The target is chloramphenicol acetyltransferase from Methanosarcinaceae.

Target sequence: MKTLRKLKKKVLKYFAKNLPCCSLRIFMYKNCGYKIGKHTYIAEGLTIAEKLEDTDNLRIGDRVAIGPNVTLLTSSDPNNSRIKPYVKIQRGRIVIEDDAWLGAGSIIMPEIRIGRGAVVGAGSVVTKNVDPYHIVAGVPAKTIKKVEMP

Starting binder: DDDDDDDDELERLFREFERAFREFQRLVYSGGSPSQVIEAAARLARAFTRLAKKAADDDGDGDDDDDDLLSELTSIAGLAFSVIMDLYRKRRQ

Co-folded model of the target and the binder:
């Protein structure tokens, strides 16, 4: 991957994270190559921890709401730590299905699917897939109830 | 991203760019004088240019693909600059 392409992605992510306009934020994330559906809202402060060369590593559906300071980890690597040969490196796509709601400050681990209409409570750490319409919270996140719809 | 794929100079230049952008944004939001905002914009432009030039140099020989990527980077920076200057203009009305 060219250094200029890596820089483009880093600059886009920096502006998207720190500029105040949601429509511009969505535009910039789409230009990073992420798939983002219609009518989706992403607040400020989103961190996407990834290998810059990965493509198609983040899919966000329609009408998703992502609160401020959420962290999406598509790659987790101990880098230069001497434990690296002895631990499993996690790397994989995150999928956030339509109508899901991620609370402020939540953390989504690699390879996680957040189901349609699922709710992640603020400050939660999601380590397992979340079933559709489940409300999860905590560290690690557990189902605490389901979305009740008439 | 904190990968080990870039040299220390690129990382330093990116941090300088971030610092310059935050100062530019701060002056705009606080209603800094036109001369302060102009000076901050100039520092930001220089920081961005150094960063883009270093990235292009690390890719080796310049070609049409590099020119296209540099043009995209300039357009992205221009868009971000335009958004911030619109806020400054509105605050002064």
């Amino acid at each position: 991957m060219k250094t200029l392409r890596k820089l483009k992605k880093k600059v886009l992510k920096y502006f998207a994270k720190n500029l105040p306009c949601c429509s511009l934020r969505i535009f910039m994330y789409k230009n990073c190559g992420y798939k983002i559906g219609k009518h989706t809202y992403i607040a400020e402060g989103l961190t996407i921890a990834e290998k810059l060369e990965d493509t198609d590593n983040l899919r966000i559906g329609d009408r998703v709401a992502i609160g401020p300071n959420v962290t999406l980890l598509t790659s987790s690597d101990p880098n230069n730590s001497r434990i690296k040969p002895y631990v499993k490196i996690q790397r994989g796509r995150i999928v956030i299905e339509d109508d899901a709601w991620l609370g402020a400050g939540s953390i989504i681990m690699p390879e996680i699917r957040i189901g349609r209409g699922a709710v992640v409570g603020a400050g939660s750490v999601v380590t397992k897939n979340v079933d559709p319409y489940h409300i999860v919270a905590g560290v690690p996140a557990k189902t605490i109830k389901k979305v009740e719809m008439p | 991203d904190d990968d080990d794929d870039d040299d220390d100079e690129l990382e330093r230049l990116f941090r300088e760019f971030e610092r310059a952008f935050r100062e530019f944004q701060r002056l705009v939001y606080s209603g800094g004088s036109p001369s302060q905002v102009i000076e901050a914009a100039a520092r930001l432009a220089r920081a961005f240019t150094r960063l883009a030039k270093k990235a292009a140099d690390d890719d080796g020989d310049g070609d049409d693909d590099d020119d296209d990527l540099l043009s995209e980077l300039t357009s992205i920076a221009g868009l971000a600059f335009s958004v911030i200057m619109d806020l400054y203009r509105k605050r002064r009305q």

All structures and binding outcomes described here are computed predictions, not measurements.

What happens when the binder takes Phe48Ser, Ala52Ile, Asp58Leu and Leu69Tyr? Predicted binding is much weaker. Tyr69 adds contacts with the target's Lys2 and Lys8, and positions 52 and 58 keep their partners, but Ser48 loses the packing against target Val11. Replacing a large nonpolar ring with serine may outweigh the gains.

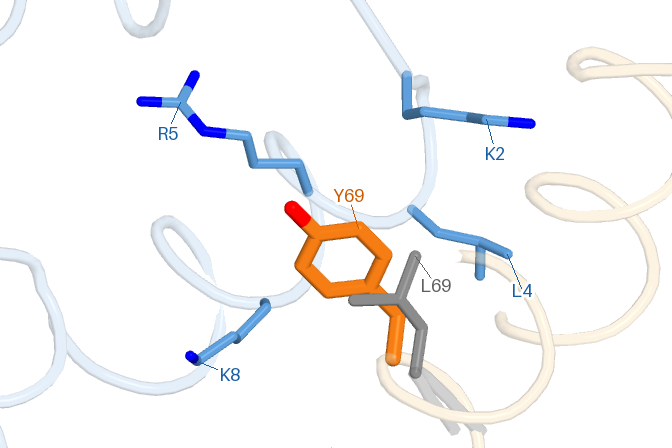
Leu69Tyr, with the old side chain gray, the new one orange, and target Lys2, Leu4, Arg5 and Lys8 blue. In every panel, a dashed line is a polar contact in that particular model; the text counts only contacts that most of the models share.

How do Asp5Ser and Leu70Phe compare with the start? The pair underperforms in silico. Leu70 rests against the target's Leu4, whereas Phe70 only grazes it, suggesting that the ring fits less well. Ser5 also gives up a faint contact with target Lys6.

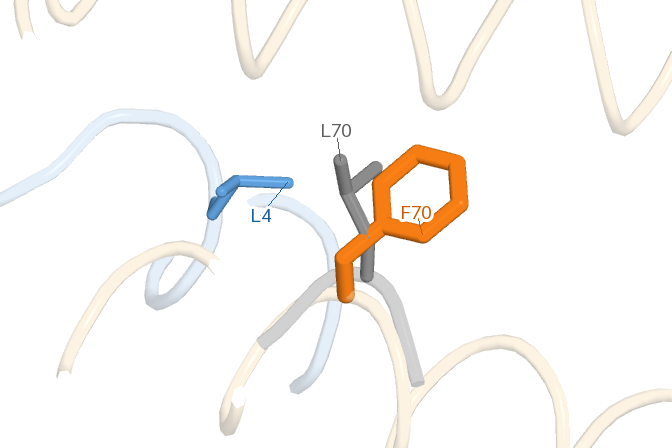
Leu70Phe beside target Leu4.

What about neutralizing two neighboring acids with Asp58Asn and Asp59Asn? This is predicted to diminish binding. Position 58 stays against target Thr3. Asp59, however, hydrogen-bonds to that threonine's side chain and to the target backbone at Thr3 and Leu4, and Asn59 keeps only the Thr3 backbone bond. A carboxylate probably better suits the exposed backbone NH groups at the start of this target helix.

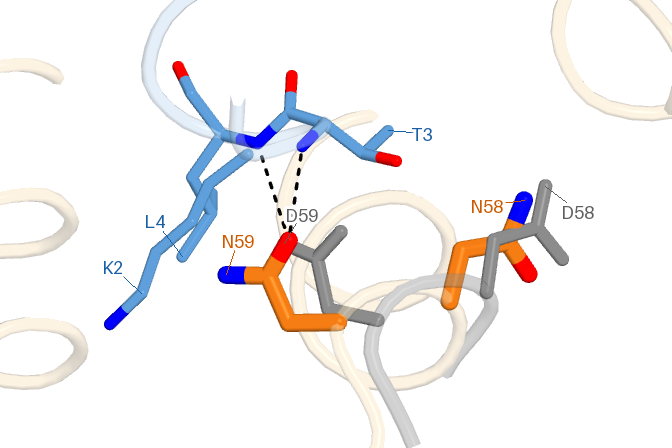
Asp58Asn and Asp59Asn with target Lys2, Thr3 and Leu4.

What do Asp5Tyr, Tyr29Asn, Asp65Asn and Leu69Asp do together? They are predicted to be harmful. Tyr5 reaches target Lys10, and Asp69 trades packing against target Arg5 for a salt bridge, but binder Phe21 loses target Leu19 and light contacts at positions 29 and 65 disappear. The new charge pair may not repay the lost packing.

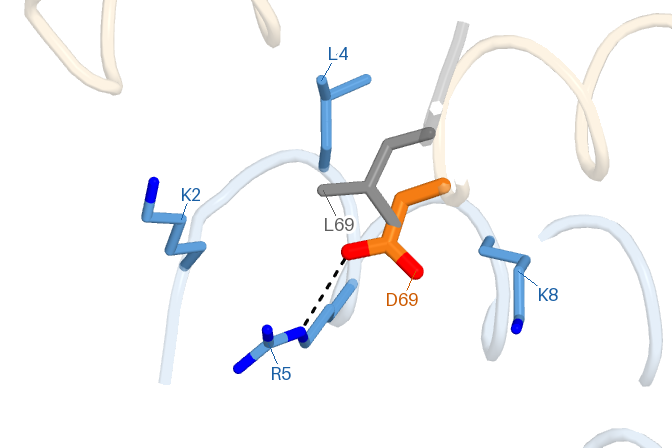
Leu69Asp among target Lys2, Leu4, Arg5 and Lys8.

How does the binder respond to Phe17Leu and Arg22Tyr? Predicted binding is far weaker, and no reliable bound arrangement emerges. In the parent sequence, the best design so far, Phe17 lies against the target's Tyr14 and Phe15, while Arg22 merely brushes that tyrosine. Position 17 is therefore the likelier cause.

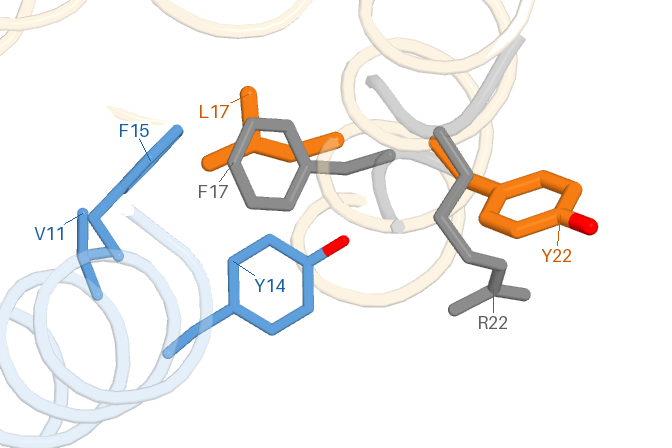
Phe17Leu and Arg22Tyr with target Val11, Tyr14 and Phe15.

What comes of Asp3His, Phe17Asn, Leu70Val and Ile76Ala? The variant greatly underperforms in silico and cannot be placed with confidence. Several nonpolar side chains shrink or turn polar at once, including Ile76, which had met the target's Lys8, Leu12 and Phe15. That plausibly removes too much hydrophobic surface.

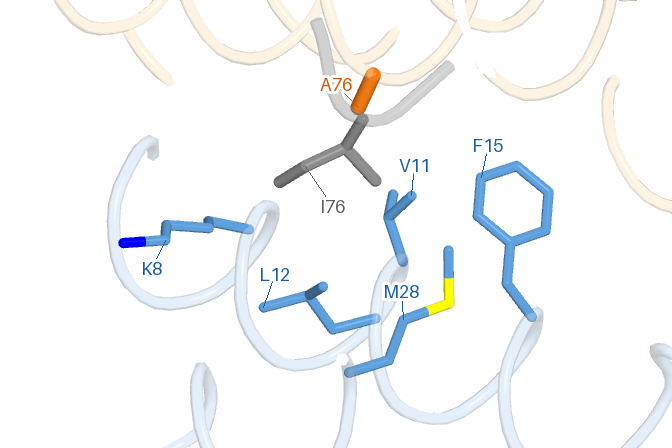
Ile76Ala, overlaid on the parent's pose, with target Lys8, Val11, Leu12, Phe15 and Met28.

And Leu10Trp, Asp63Trp, Asp65Glu and Asp66Met? This step is predicted to diminish binding sharply, leaving no dependable complex to inspect. The parent's Asp63 and Asp66 both form salt bridges with target Lys2, so losing their charges is one possible explanation.

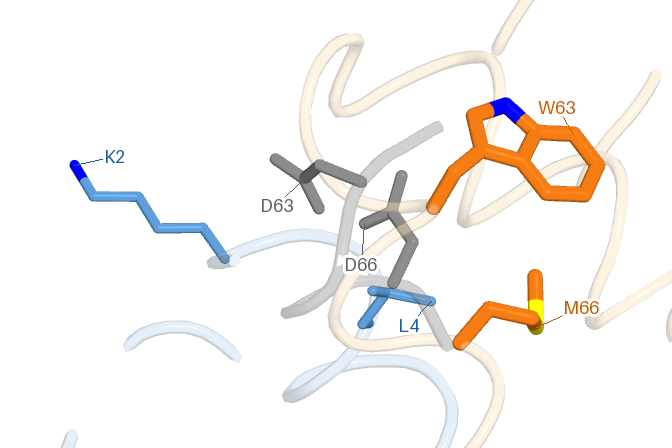
Asp63Trp and Asp66Met near target Lys2 and Leu4.

What is the effect of Ile76Phe with Ile84Leu? The pair is predicted to boost binding. Phe76 keeps target Leu12, leaves Lys8 and Phe15, and reaches Phe27, Met28 and Asn31 on another helical stretch of the target. Leu84 meets target Leu19 just as isoleucine did. The ring's longer reach seems the likely benefit, though neither substitution is tested alone. Both enter the parent sequence.

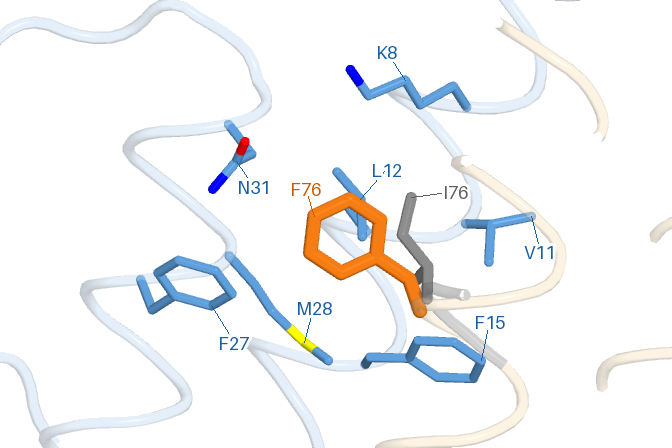
Ile76Phe with target residues including Leu12, Phe27, Met28 and Asn31.

How does this parent take Asp2Ser, Leu10Ile, Leu51Gln and Phe76Tyr? Predicted binding is weaker. Tyr76 gains a hydrogen bond to target Asn31 but loses target Met28, and Gln51 puts a polar group against target Leu7. Adding polarity at these largely oily sites may cost more than the hydrogen bond returns.

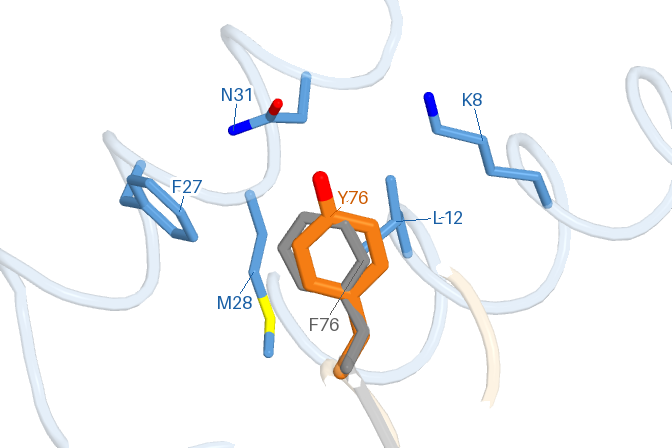
Phe76Tyr with target Lys8, Leu12, Phe27, Met28 and Asn31.

Where do Asp58Val and Leu73Ile lead? They are predicted to be harmless, with binding about level. Val58 still meets target Thr3. Ile73 keeps the target's Leu7 and exchanges its Val11 for Leu4 and Lys8, apparently an even trade. The parent sequence stays as it is.

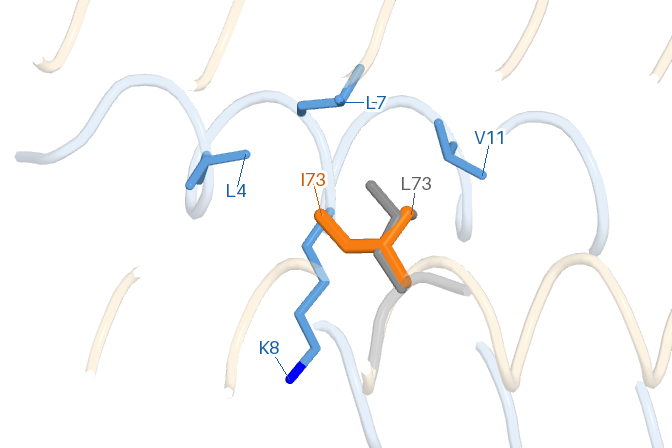
Leu73Ile among target Leu4, Leu7, Lys8 and Val11.

What about Phe21Leu and Leu69Arg? Predicted binding is much weaker, and the binder's placement becomes uncertain. Phe21 had nestled against the target's aromatic Tyr14 and Phe15, which leucine may cover poorly. Arg69 would also bring positive charge close to target Arg5, where repulsion is plausible.

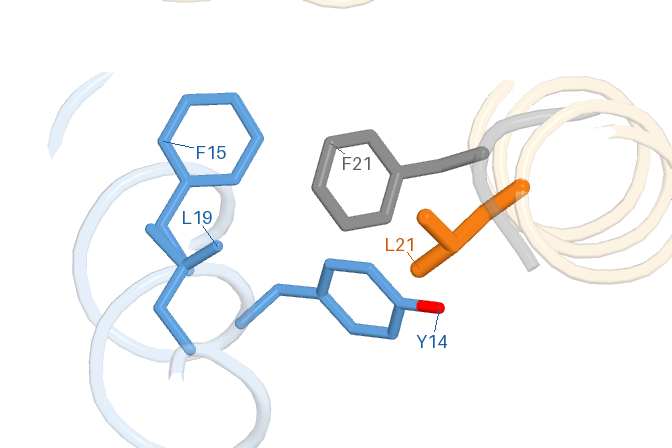
Phe21Leu, overlaid on the parent's pose, with target Tyr14, Phe15 and Leu19.

How do Phe14Glu and Asp61Thr fare? They underperform in silico. Glu14 forms a salt bridge with target Lys10 but gives up the ring's contacts with target Leu7 and Val11, while Thr61 loses only a glancing contact. Again, a new charge pair seems a poor substitute for nonpolar packing.

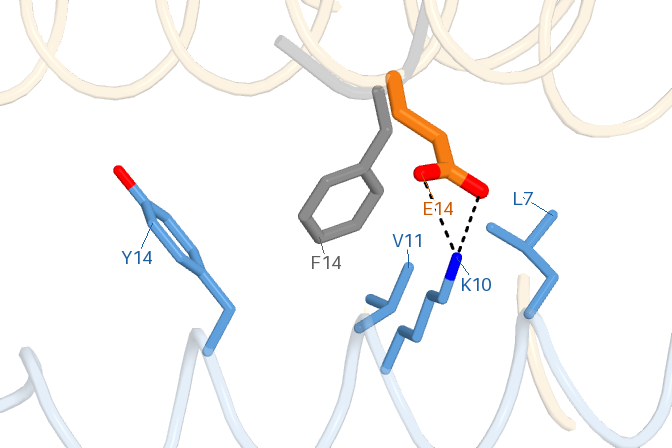
Phe14Glu with target Leu7, Lys10, Val11 and Tyr14.

What if the substitutions are Phe14Tyr and Phe17Leu? These are predicted to be harmful. The binder's Tyr14 retains target Lys10 but loses Leu7 and Val11, and its Leu17 leaves target Phe15 and only skims Val11. Both positions withdraw from the target's hydrophobic face, so either could be responsible.

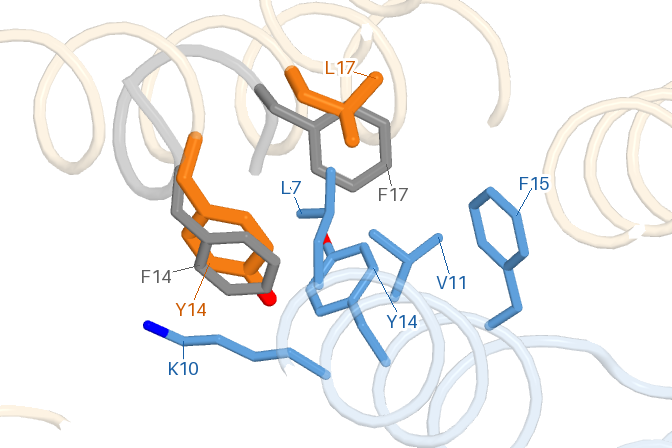
Phe14Tyr and Phe17Leu with target Leu7, Lys10, Val11, Tyr14 and Phe15.

What follows from Glu11Arg, Ala55Pro, Asp59Asn and Ala77Gly? Predicted binding falls steeply, with no trustworthy pose. There are several suspects. Arg11 reverses a charge that paired with target Lys10, Asn59 may again lose hydrogen bonds, and proline and glycine both tend to destabilize helices.

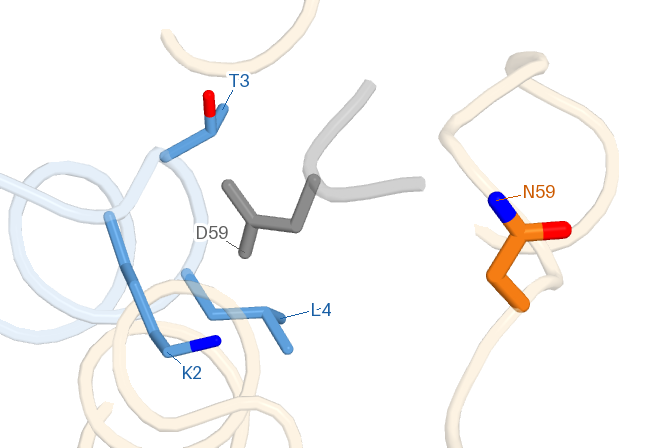
Asp59Asn, overlaid on the parent's pose, with target Lys2, Thr3 and Leu4.

What do Phe17Met, Glu18Gln, Gln25Lys and Leu69Val do? Together they outperform the parent sequence in silico. Met17 keeps target Phe15 while releasing Val11, Gln18 adds a backbone hydrogen bond with target Tyr14, and Lys25 preserves the bond to the backbone of target Asn18. Val69 adds target Lys8, and the binder's Phe21 and Ala80 both pick up target Leu19. The gain may be spread over these adjustments, and all four substitutions carry forward.

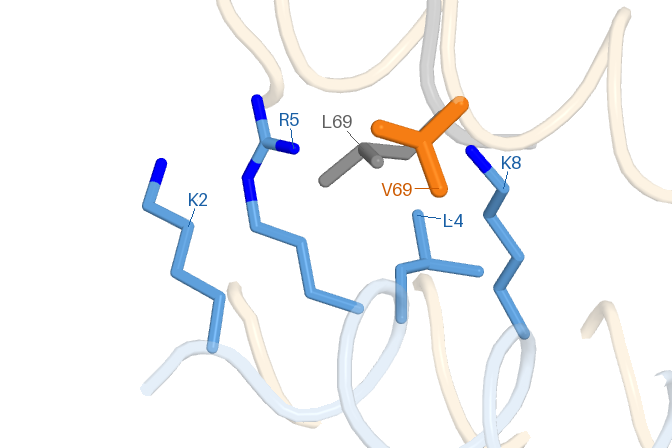
Leu69Val among target Lys2, Leu4, Arg5 and Lys8.

How does the updated parent handle Phe14Leu, Met17Tyr, Ala55Pro and Ala80Gln? The step is predicted to be very harmful, and yields no convincing complex. Ala55 had fitted against target Thr3, Leu4 and Leu7, and Ala80 against target Phe15 and Leu19. Proline could distort the first site and glutamine crowd the second, while the other substitutions may disturb hydrophobic packing.

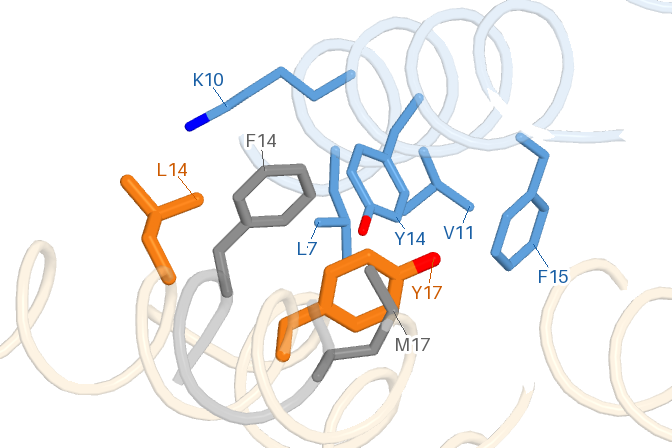
Phe14Leu and Met17Tyr, overlaid on the parent's pose, with target Leu7, Lys10, Val11, Tyr14 and Phe15.

What happens with Glu11Ile, Phe14Leu, Ala55Ser and Asp59Ile? The variant underperforms by a wide margin in silico, and its position on the target is unresolved. Isoleucine's side chain can supply neither Glu11's salt bridge to target Lys10 nor Asp59's hydrogen bonds, which probably contributes.

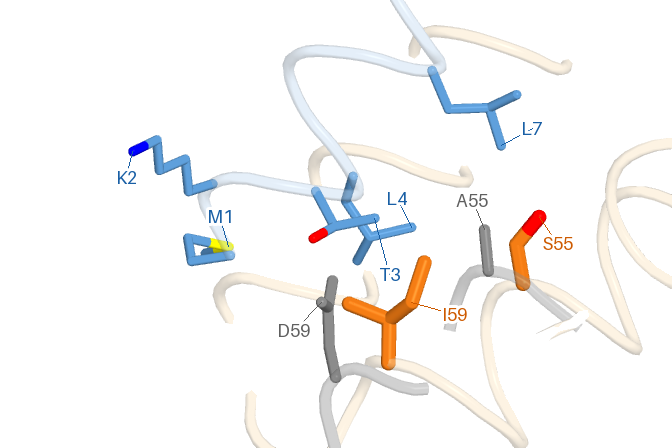
Asp59Ile and Ala55Ser with target Met1, Lys2, Thr3, Leu4 and Leu7.

The best design overall carries Phe17Met, Glu18Gln, Gln25Lys, Leu69Val, Ile76Phe and Ile84Leu. Its predicted binding is far stronger than the starting binder's, and its interface is modelled with confidence.

Final binder: DDDDDDDDELERLFREMQRAFREFKRLVYSGGSPSQVIEAAARLARAFTRLAKKAADDDGDGDDDDDDVLSELTSFAGLAFSVLMDLYRKRRQ

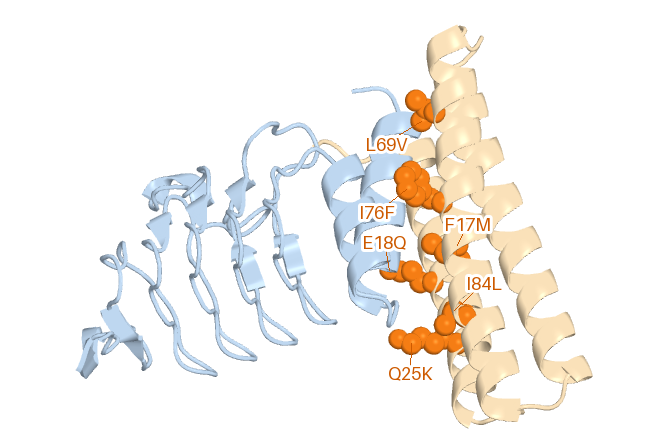
The final complex, with the target pale blue, the binder pale orange and side chains that differ from the start as orange spheres.

For this target, the predictions favor a binder that covers the hydrophobic stretch from Leu4 to Leu19 and reaches across to Phe27 and Met28. On the binder, that means phenylalanines at 14, 21 and 76, methionine or phenylalanine at 17, aliphatic side chains at 51, 69, 73 and 84, and small alanines at 55 and 80. Around that core, they favor Asp59 to cap the target helix, hydrogen bonds from positions 18 and 25, and acids at 11, 63, 65, 66 and 72 facing the target's Lys2, Arg5, Lys8 and Lys10.

Since every step combines substitutions, these preferences are inferences. The predictions argue against trading nonpolar packing for an extra salt bridge or hydrogen bond, placing leucine at 14, 17 or 21, putting a charge at 69, replacing Asp59, or introducing proline or glycine into the contacting helices.